The target was a translation elongation factor-like protein: MPQLEKVGEVTHYYTRIGVAVVRVTAPLRVGDRIAIKGHTTSFEQTVESMQIEHEAIEEAKPGDLIGLKVVDRVREGDIVYKVVE

The starting binder was a 123-residue nanobody (VHH): QVQLQESGGGLVQAGDSLRLSCAASGRPVSSLFVGWFRQAPGKEREFVAASDYDISSTDSVKGRFTISRNNAKNTVYLQMNSLKPEDTAVYYCVATQYRLTPSQLRAAVFDYWGQGTQVTVSS

Structure prediction before any mutation:
């Protein structure tokens, strides 16, 4: 069974562009498999795109506030997990 | 798709025992992290027990509730002994595909939920 490692928390969601603002708490890279979980939220995706201040990044570090492209709606307080095999 | 169906709830007296059943379909219970949550009136859903090696039960039910399984019947059981009025709640069978740690035992992490079964313990 895969494990979950918490890597961040959603602080805002831009519905029109499908971007979650995430406060990062552990390393996260483009290509990582993630699960986003909350009261009304549960889905998996691959990290395809991340940005800081509109500049694309390949890796997010603890303490970063990032824009994360998401495939479905998220809400403030949802937890972002890295899926680890 | 995983479906979970609880049974065995009811009205009992304080000190009684009751066994809840959770019949699963869609996947073997051996491939799932299976547990139980409960929700008392006016309270948040609360983790009760899980059948993983590192996680057995919450403190309020420790020593009184035992989880077990029958893989041939694809069924998980919650044996509830020495029931107290405080145990009155709707009990939910829950499951996920992820291996969880104690800090991850929140309702949002479980993707599959049964309909719930009422347990009422009168004094």
């Amino acid at each position: 069974m895969p494990q979950l490692e918490k890597v961040g928390e959603v602080t805002h969601y831009y519905t029109r562009i499908g971007v979650a603002v995430v406060r990062v708490t552990a390393p996260l890279r483009v290509g990582d498999r993630i699960a986003i979980k909350g009261h009304t939220t549960s889905f998996e995706q691959t990290v395809e795109s991340m940005q800081i201040e509109h500049e694309a990044i390949e890796e997010a570090k603890p303490g970063d506030l990032i824009g994360l492209k998401v495939v479905d709606r998220v809400r403030e307080g949802d937890i972002v997990y890295k899926v680890v095999e | 798709q995983v479906q979970l169906q609880e049974s065995g709830g009811g009205l009992v007296q304080a000190g009684d025992s009751l066994r809840l059943s959770c019949a699963a379909s869609g996947r073997p219970v051996s491939s799932l992290f299976v547990g139980w949550f409960r929700q008392a009136p006016g309270k948040e859903r609360e983790f009760v027990a899980a059948s993983d090696y590192d996680i057995s039960s919450t403190d309020s039910v420790k020593g009184r509730f035992t989880i077990s399984r029958n893989n041939a019947k694809n069924t998980v059981y919650l044996q509830m002994n020495s029931l107290k009025p405080e145990d009155t709640a709707v009990y939910y069978c829950v499951a996920t595909q992820y291996r969880l740690t104690p800090s991850q035992l929140r309702a949002a992490v479980f993707d599959y939920w049964g309909q719930g079964t009422q347990v009422t313990v009168s004094s």

The site combined the target's N-terminal stretch, M1 to K6, with strand residues including K37, G38, S42, E44, Y81 and V83, and the loop residue H39. The nanobody met it through CDR3, its third binding loop. Binder Y98 lay against a nonpolar patch, R99 and Q104 hydrogen-bonded to the N-terminal backbone, and A108 rested on target G38. Binder R106 hydrogen-bonded to target Y81, while D111 formed a salt bridge with target K37 and a hydrogen bond to S42.

Residues are numbered sequentially along each chain, not by an antibody scheme. Each variant was compared with its parent, the best design at that point. All structures and binding outcomes here came from computational prediction, not experiment.

## Y98→I

In CDR3, Y98 packed against target P2, L4 and V83 and hydrogen-bonded to E44. Replacing it with isoleucine brought a large predicted loss, and the starting design remained the parent.

The variant could not be placed reliably on the target. Isoleucine is hydrophobic but has neither tyrosine's broad ring nor its hydroxyl, so it probably could not both cover the patch and reach the glutamate.

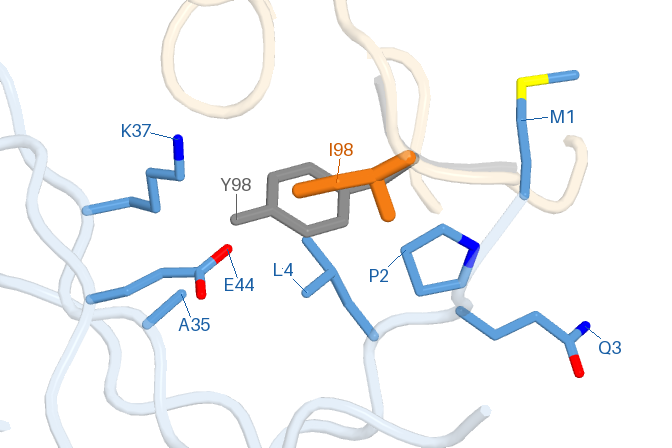
Y98→I overlaid on the parent's pose, with the old side chain in gray, the new one in orange and target residues, including P2, L4 and E44, in blue. Only one of the repeated predictions is pictured each time, with dashes for its possible hydrogen bonds; some don't hold up in repeat predictions, and the text doesn't count them.

## Q104→D and A108→S

This variant changed two CDR3 residues: Q104, which hydrogen-bonded to the backbone of target L4, and A108, which sat against target G38. The pair produced a predicted gain and was carried forward.

D104 gave up the hydrogen bond and only grazed target L4 and Y81, while S108 touched K37 as well as G38. Elsewhere, binder R99 picked up target M1, and binder L100 and V109 both packed against L4. The loop may have settled more closely onto the target, though neither mutation can be credited alone.

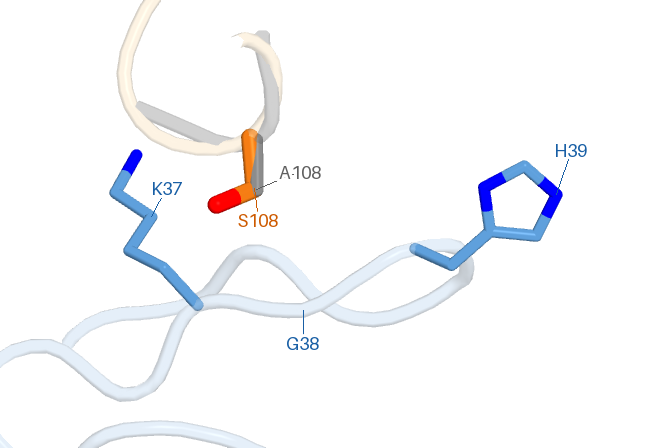
A108→S beside target K37, G38 and H39.

## R99→I

The backbone of R99, in CDR3, hydrogen-bonded to the backbones of target P2 and L4, and the residue also packed against M1 and Q3. With isoleucine there, the predicted loss was large, so arginine stayed.

No dependable binding arrangement emerged. Backbone hydrogen bonds can still depend on the side chain, and a short, branched one may have supported this pairing less well than arginine's long, flexible arm.

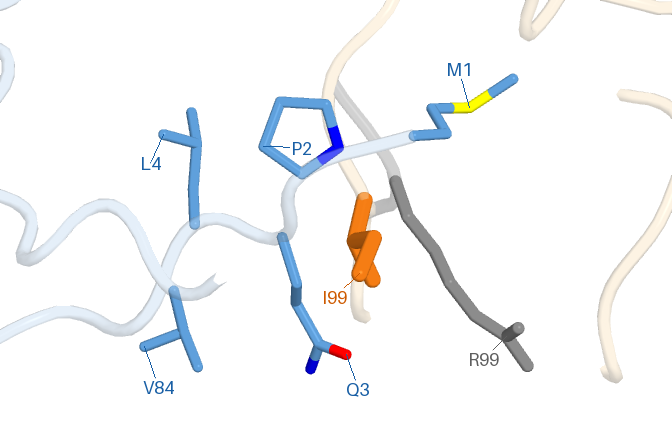
R99→I on the parent's pose, with target M1, P2, Q3 and L4.

## L32→P

Over in CDR1, L32 only brushed target M1. Proline left predicted binding essentially unchanged, and the parent kept its leucine.

P32 packed against M1, and the binder's framework residue R45 gained a hydrogen bond to target H39. However, binder Y98 lost its packing against target E44 and V83. These changes may have roughly cancelled out.

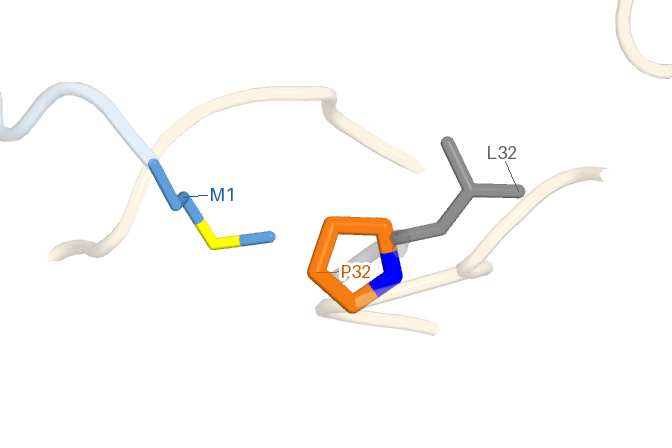
L32→P next to target M1.

## V109→R

Arginine replaced V109, a CDR3 residue nestled against target L4 and Y81. The result was a large predicted loss, and the mutation was dropped.

The model found no convincing pose. A long, charged side chain was probably hard to accommodate against leucine and tyrosine, and the positive charge of nearby target K37 may have added repulsion.

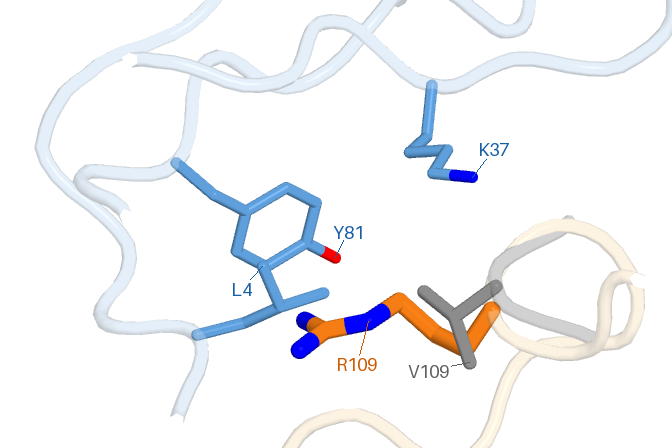
V109→R on the parent's pose, among target L4, K37 and Y81.

## T96→V

T96, in CDR3, had no consistent contact with the target. Changing it to valine, which swaps a hydroxyl for a methyl group, gave a predicted gain. It joined D104 and S108 in the new parent.

V96 made only glancing contact with target M1 and K37. Binder V109 gained a backbone hydrogen bond to K37 but stopped packing against L4, and binder S108 lost its packing against K37. With so little direct contact, the valine may have helped by adjusting the loop's shape.

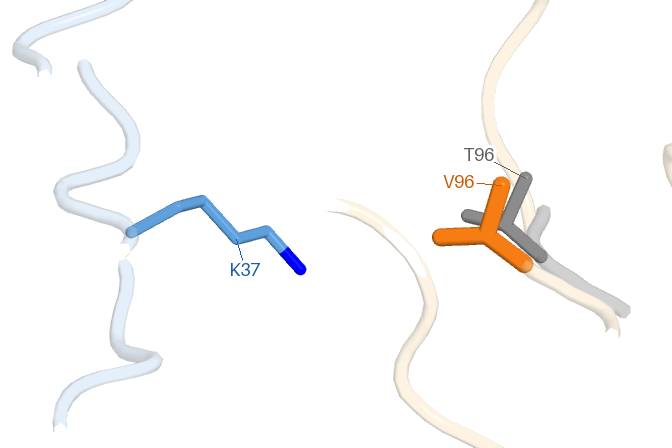
T96→V near target K37.

## R99→P and S108→P

Prolines went into two CDR3 positions. R99 paired with the backbone of target P2 and L4, packed against M1 and Q3, and now also hydrogen-bonded to the M1 backbone; S108 rested on target G38. A large predicted loss followed, and neither mutation was kept.

There was no reliable complex to inspect. Proline lacks a backbone NH, so it would be expected to disrupt the pairing at position 99. Either proline could also have distorted the loop, and their effects could not be separated.

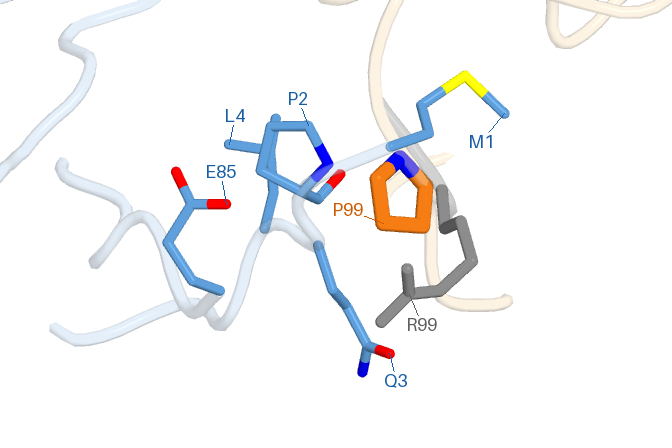
R99→P on the parent's pose, alongside target M1, P2, Q3 and L4.

## A107→Q

A107 sat in CDR3 without any lasting hold on the target. Glutamine in its place caused a large predicted loss, leaving the parent as it was.

The variant had no well-defined pose, and alanine's contacts did not explain why. One possibility is that the loop needed a small residue here to keep its shape.

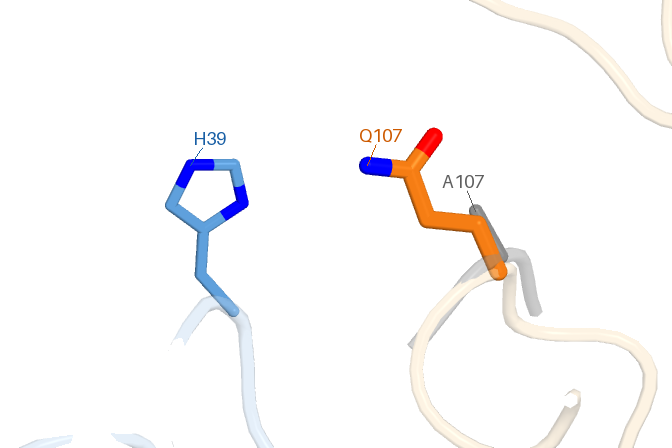
A107→Q on the parent's pose, near target H39.

## R99→Y

This mutation put tyrosine where binder R99 ran along target M1 to L4. The variant showed a large predicted loss and was set aside.

Its position on the target was uncertain. Tyrosine can form hydrogen bonds, but its rigid, uncharged ring probably could not follow arginine's path along the N-terminus.

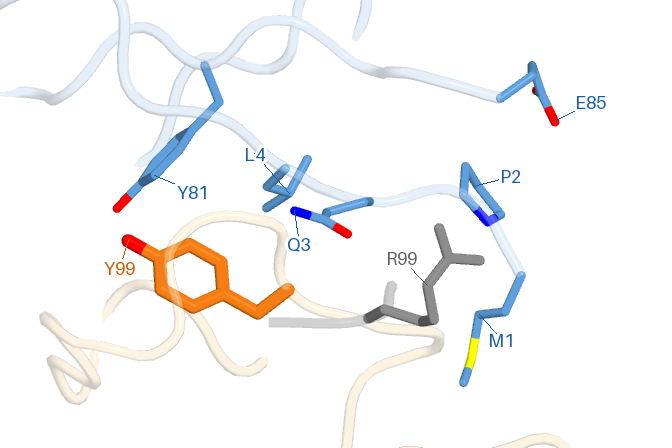
R99→Y on the parent's pose, with target M1 to L4, Y81 and E85.

## F33→I

F33, in CDR1, made only faint contact with target M1. Exchanging it for isoleucine led to a large predicted loss, so phenylalanine was retained.

No trustworthy pose came out, and such a light contact hardly accounts for the result. The aromatic ring may instead have supported the nanobody's own loops.

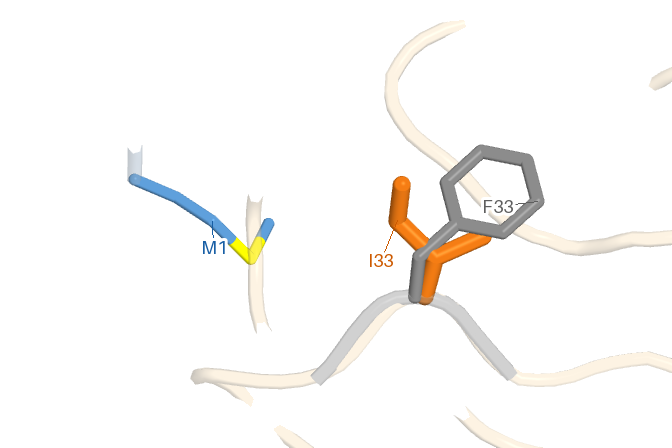
F33→I on the parent's pose, beside target M1.

## L100→F

Phenylalanine replaced L100, the CDR3 leucine lying against target L4. The predicted loss was large, and L100 stayed.

The model could not settle on a binding mode. Both side chains are hydrophobic, which suggests that shape mattered: a wider, flat ring may not have fitted where leucine did.

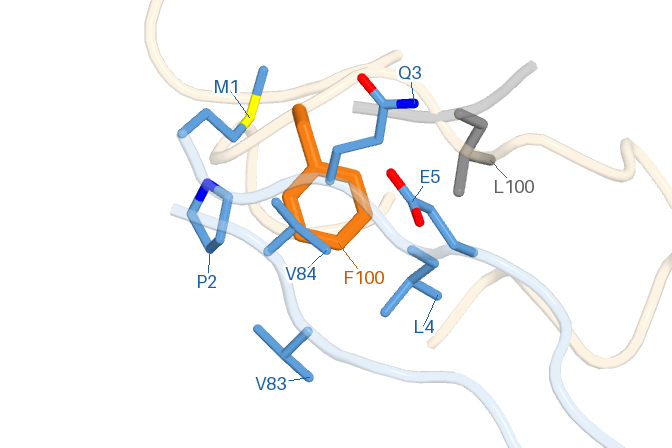
L100→F on the parent's pose, with target residues including L4, E5 and V83.

## R99→I with V96 present

Isoleucine was tried at binder position 99 again, now in a parent carrying V96, where R99 lay along target M1 to L4 and hydrogen-bonded to the M1 backbone. As before, it gave a large predicted loss and was discarded.

A reliable pose was still missing. The change at position 96 apparently did not relieve the dependence on arginine.

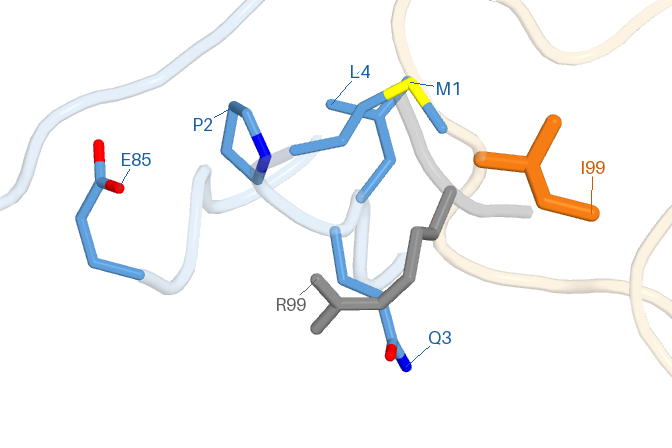
R99→I on the parent's pose, with target M1 to L4 and E85.

## L32→F

CDR1's L32, still just grazing target M1, was changed to phenylalanine. This meant a large predicted loss, and the parent stood.

The variant could not be positioned with confidence. Since compact proline had been tolerated here in an earlier parent, the ring's bulk was a plausible cause.

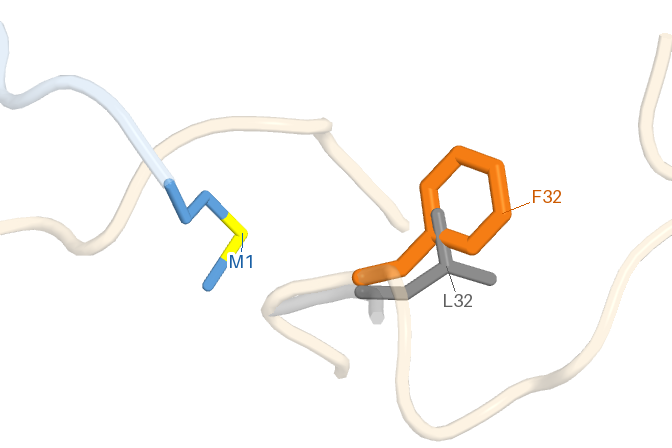
L32→F on the parent's pose, next to target M1.

## L32→R and R99→H

This variant altered both L32 in CDR1, at the edge of target M1, and R99 in CDR3, paired with the target's N-terminal backbone. Together the mutations produced a large predicted loss, and neither went forward.

No clear complex was predicted. Histidine is shorter than arginine and mostly uncharged, so it may have failed like the other replacements at 99, but the long, charged residue at 32 could also have contributed.

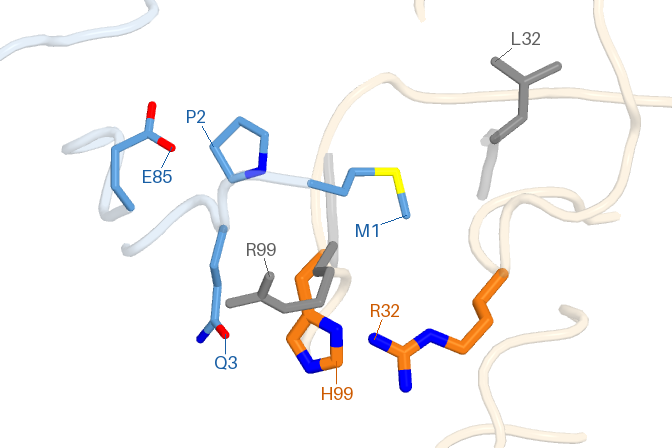
R99→H and L32→R on the parent's pose, with target M1, P2, Q3 and E85.

## V109→A

In CDR3, V109 packed against target Y81 and made a backbone hydrogen bond to K37. Trimming it to alanine yielded a predicted gain, and this variant became the parent.

A109 touched K37 and Y81 only lightly, while binder Y98 gained packing against K37. Taken with the arginine result, this suggests that space at 109 was tight, and that a smaller residue let the target lysine and binder tyrosine come together.

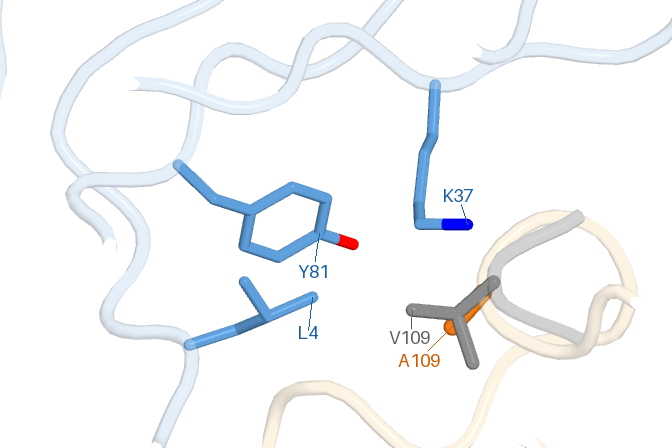
V109→A among target L4, K37 and Y81.

## R99→F

Phenylalanine took the place of binder R99, which still packed against target M1 and Q3 and hydrogen-bonded to the M1, P2 and L4 backbones. The outcome was a large predicted loss, so arginine remained.

The pose was again unresolved. Phenylalanine's side chain has no charge and cannot donate hydrogen bonds, and nonpolar bulk alone seemed unable to stand in for arginine.

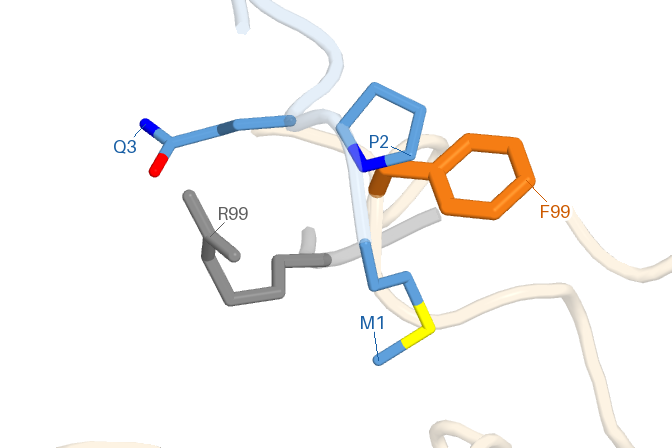
R99→F on the parent's pose, beside target M1, P2 and Q3.

## What this target wants

The best design carried T96→V, Q104→D, A108→S and V109→A: QVQLQESGGGLVQAGDSLRLSCAASGRPVSSLFVGWFRQAPGKEREFVAASDYDISSTDSVKGRFTISRNNAKNTVYLQMNSLKPEDTAVYYCVAVQYRLTPSDLRASAFDYWGQGTQVTVSS

It represented a large predicted gain over the start, with an interface modelled at moderate confidence.

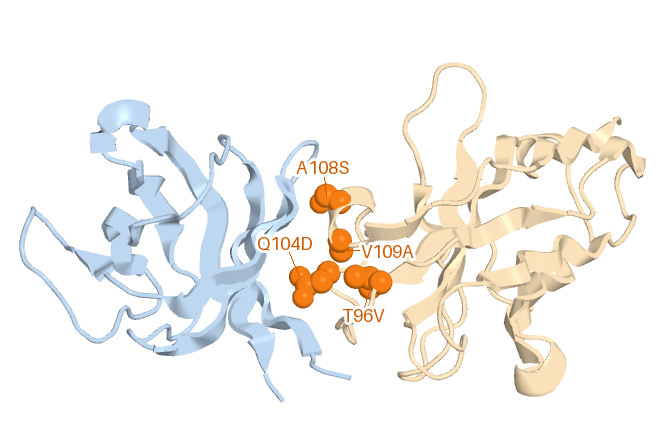
The whole final complex, with the target in pale blue, the binder in pale orange and side chains that differ from the start as orange spheres.

The predictions favor a CDR3 that lies along the target's N-terminus. Its core is a tyrosine at 98, covering target P2, L4, K37 and V83 and hydrogen-bonding to E44; an arginine at 99, combining backbone pairing with contacts to target M1 and Q3; and a leucine at 100 against target L4. Binder D111 holds target K37 and S42, and binder R106 hydrogen-bonds to target Y81 despite sitting near the like-charged K6, though neither binder position was varied.

Around that core, the predictions favor compact binder residues: valine at 96, alanine at 107 and 109, and aspartate at 104 with serine at 108, tested only as a pair. They argue against replacing R99, trading the rings of Y98 or F33 for isoleucine, and adding bulk at 32, 100, 107 or 109, even where the existing residue hardly meets the target.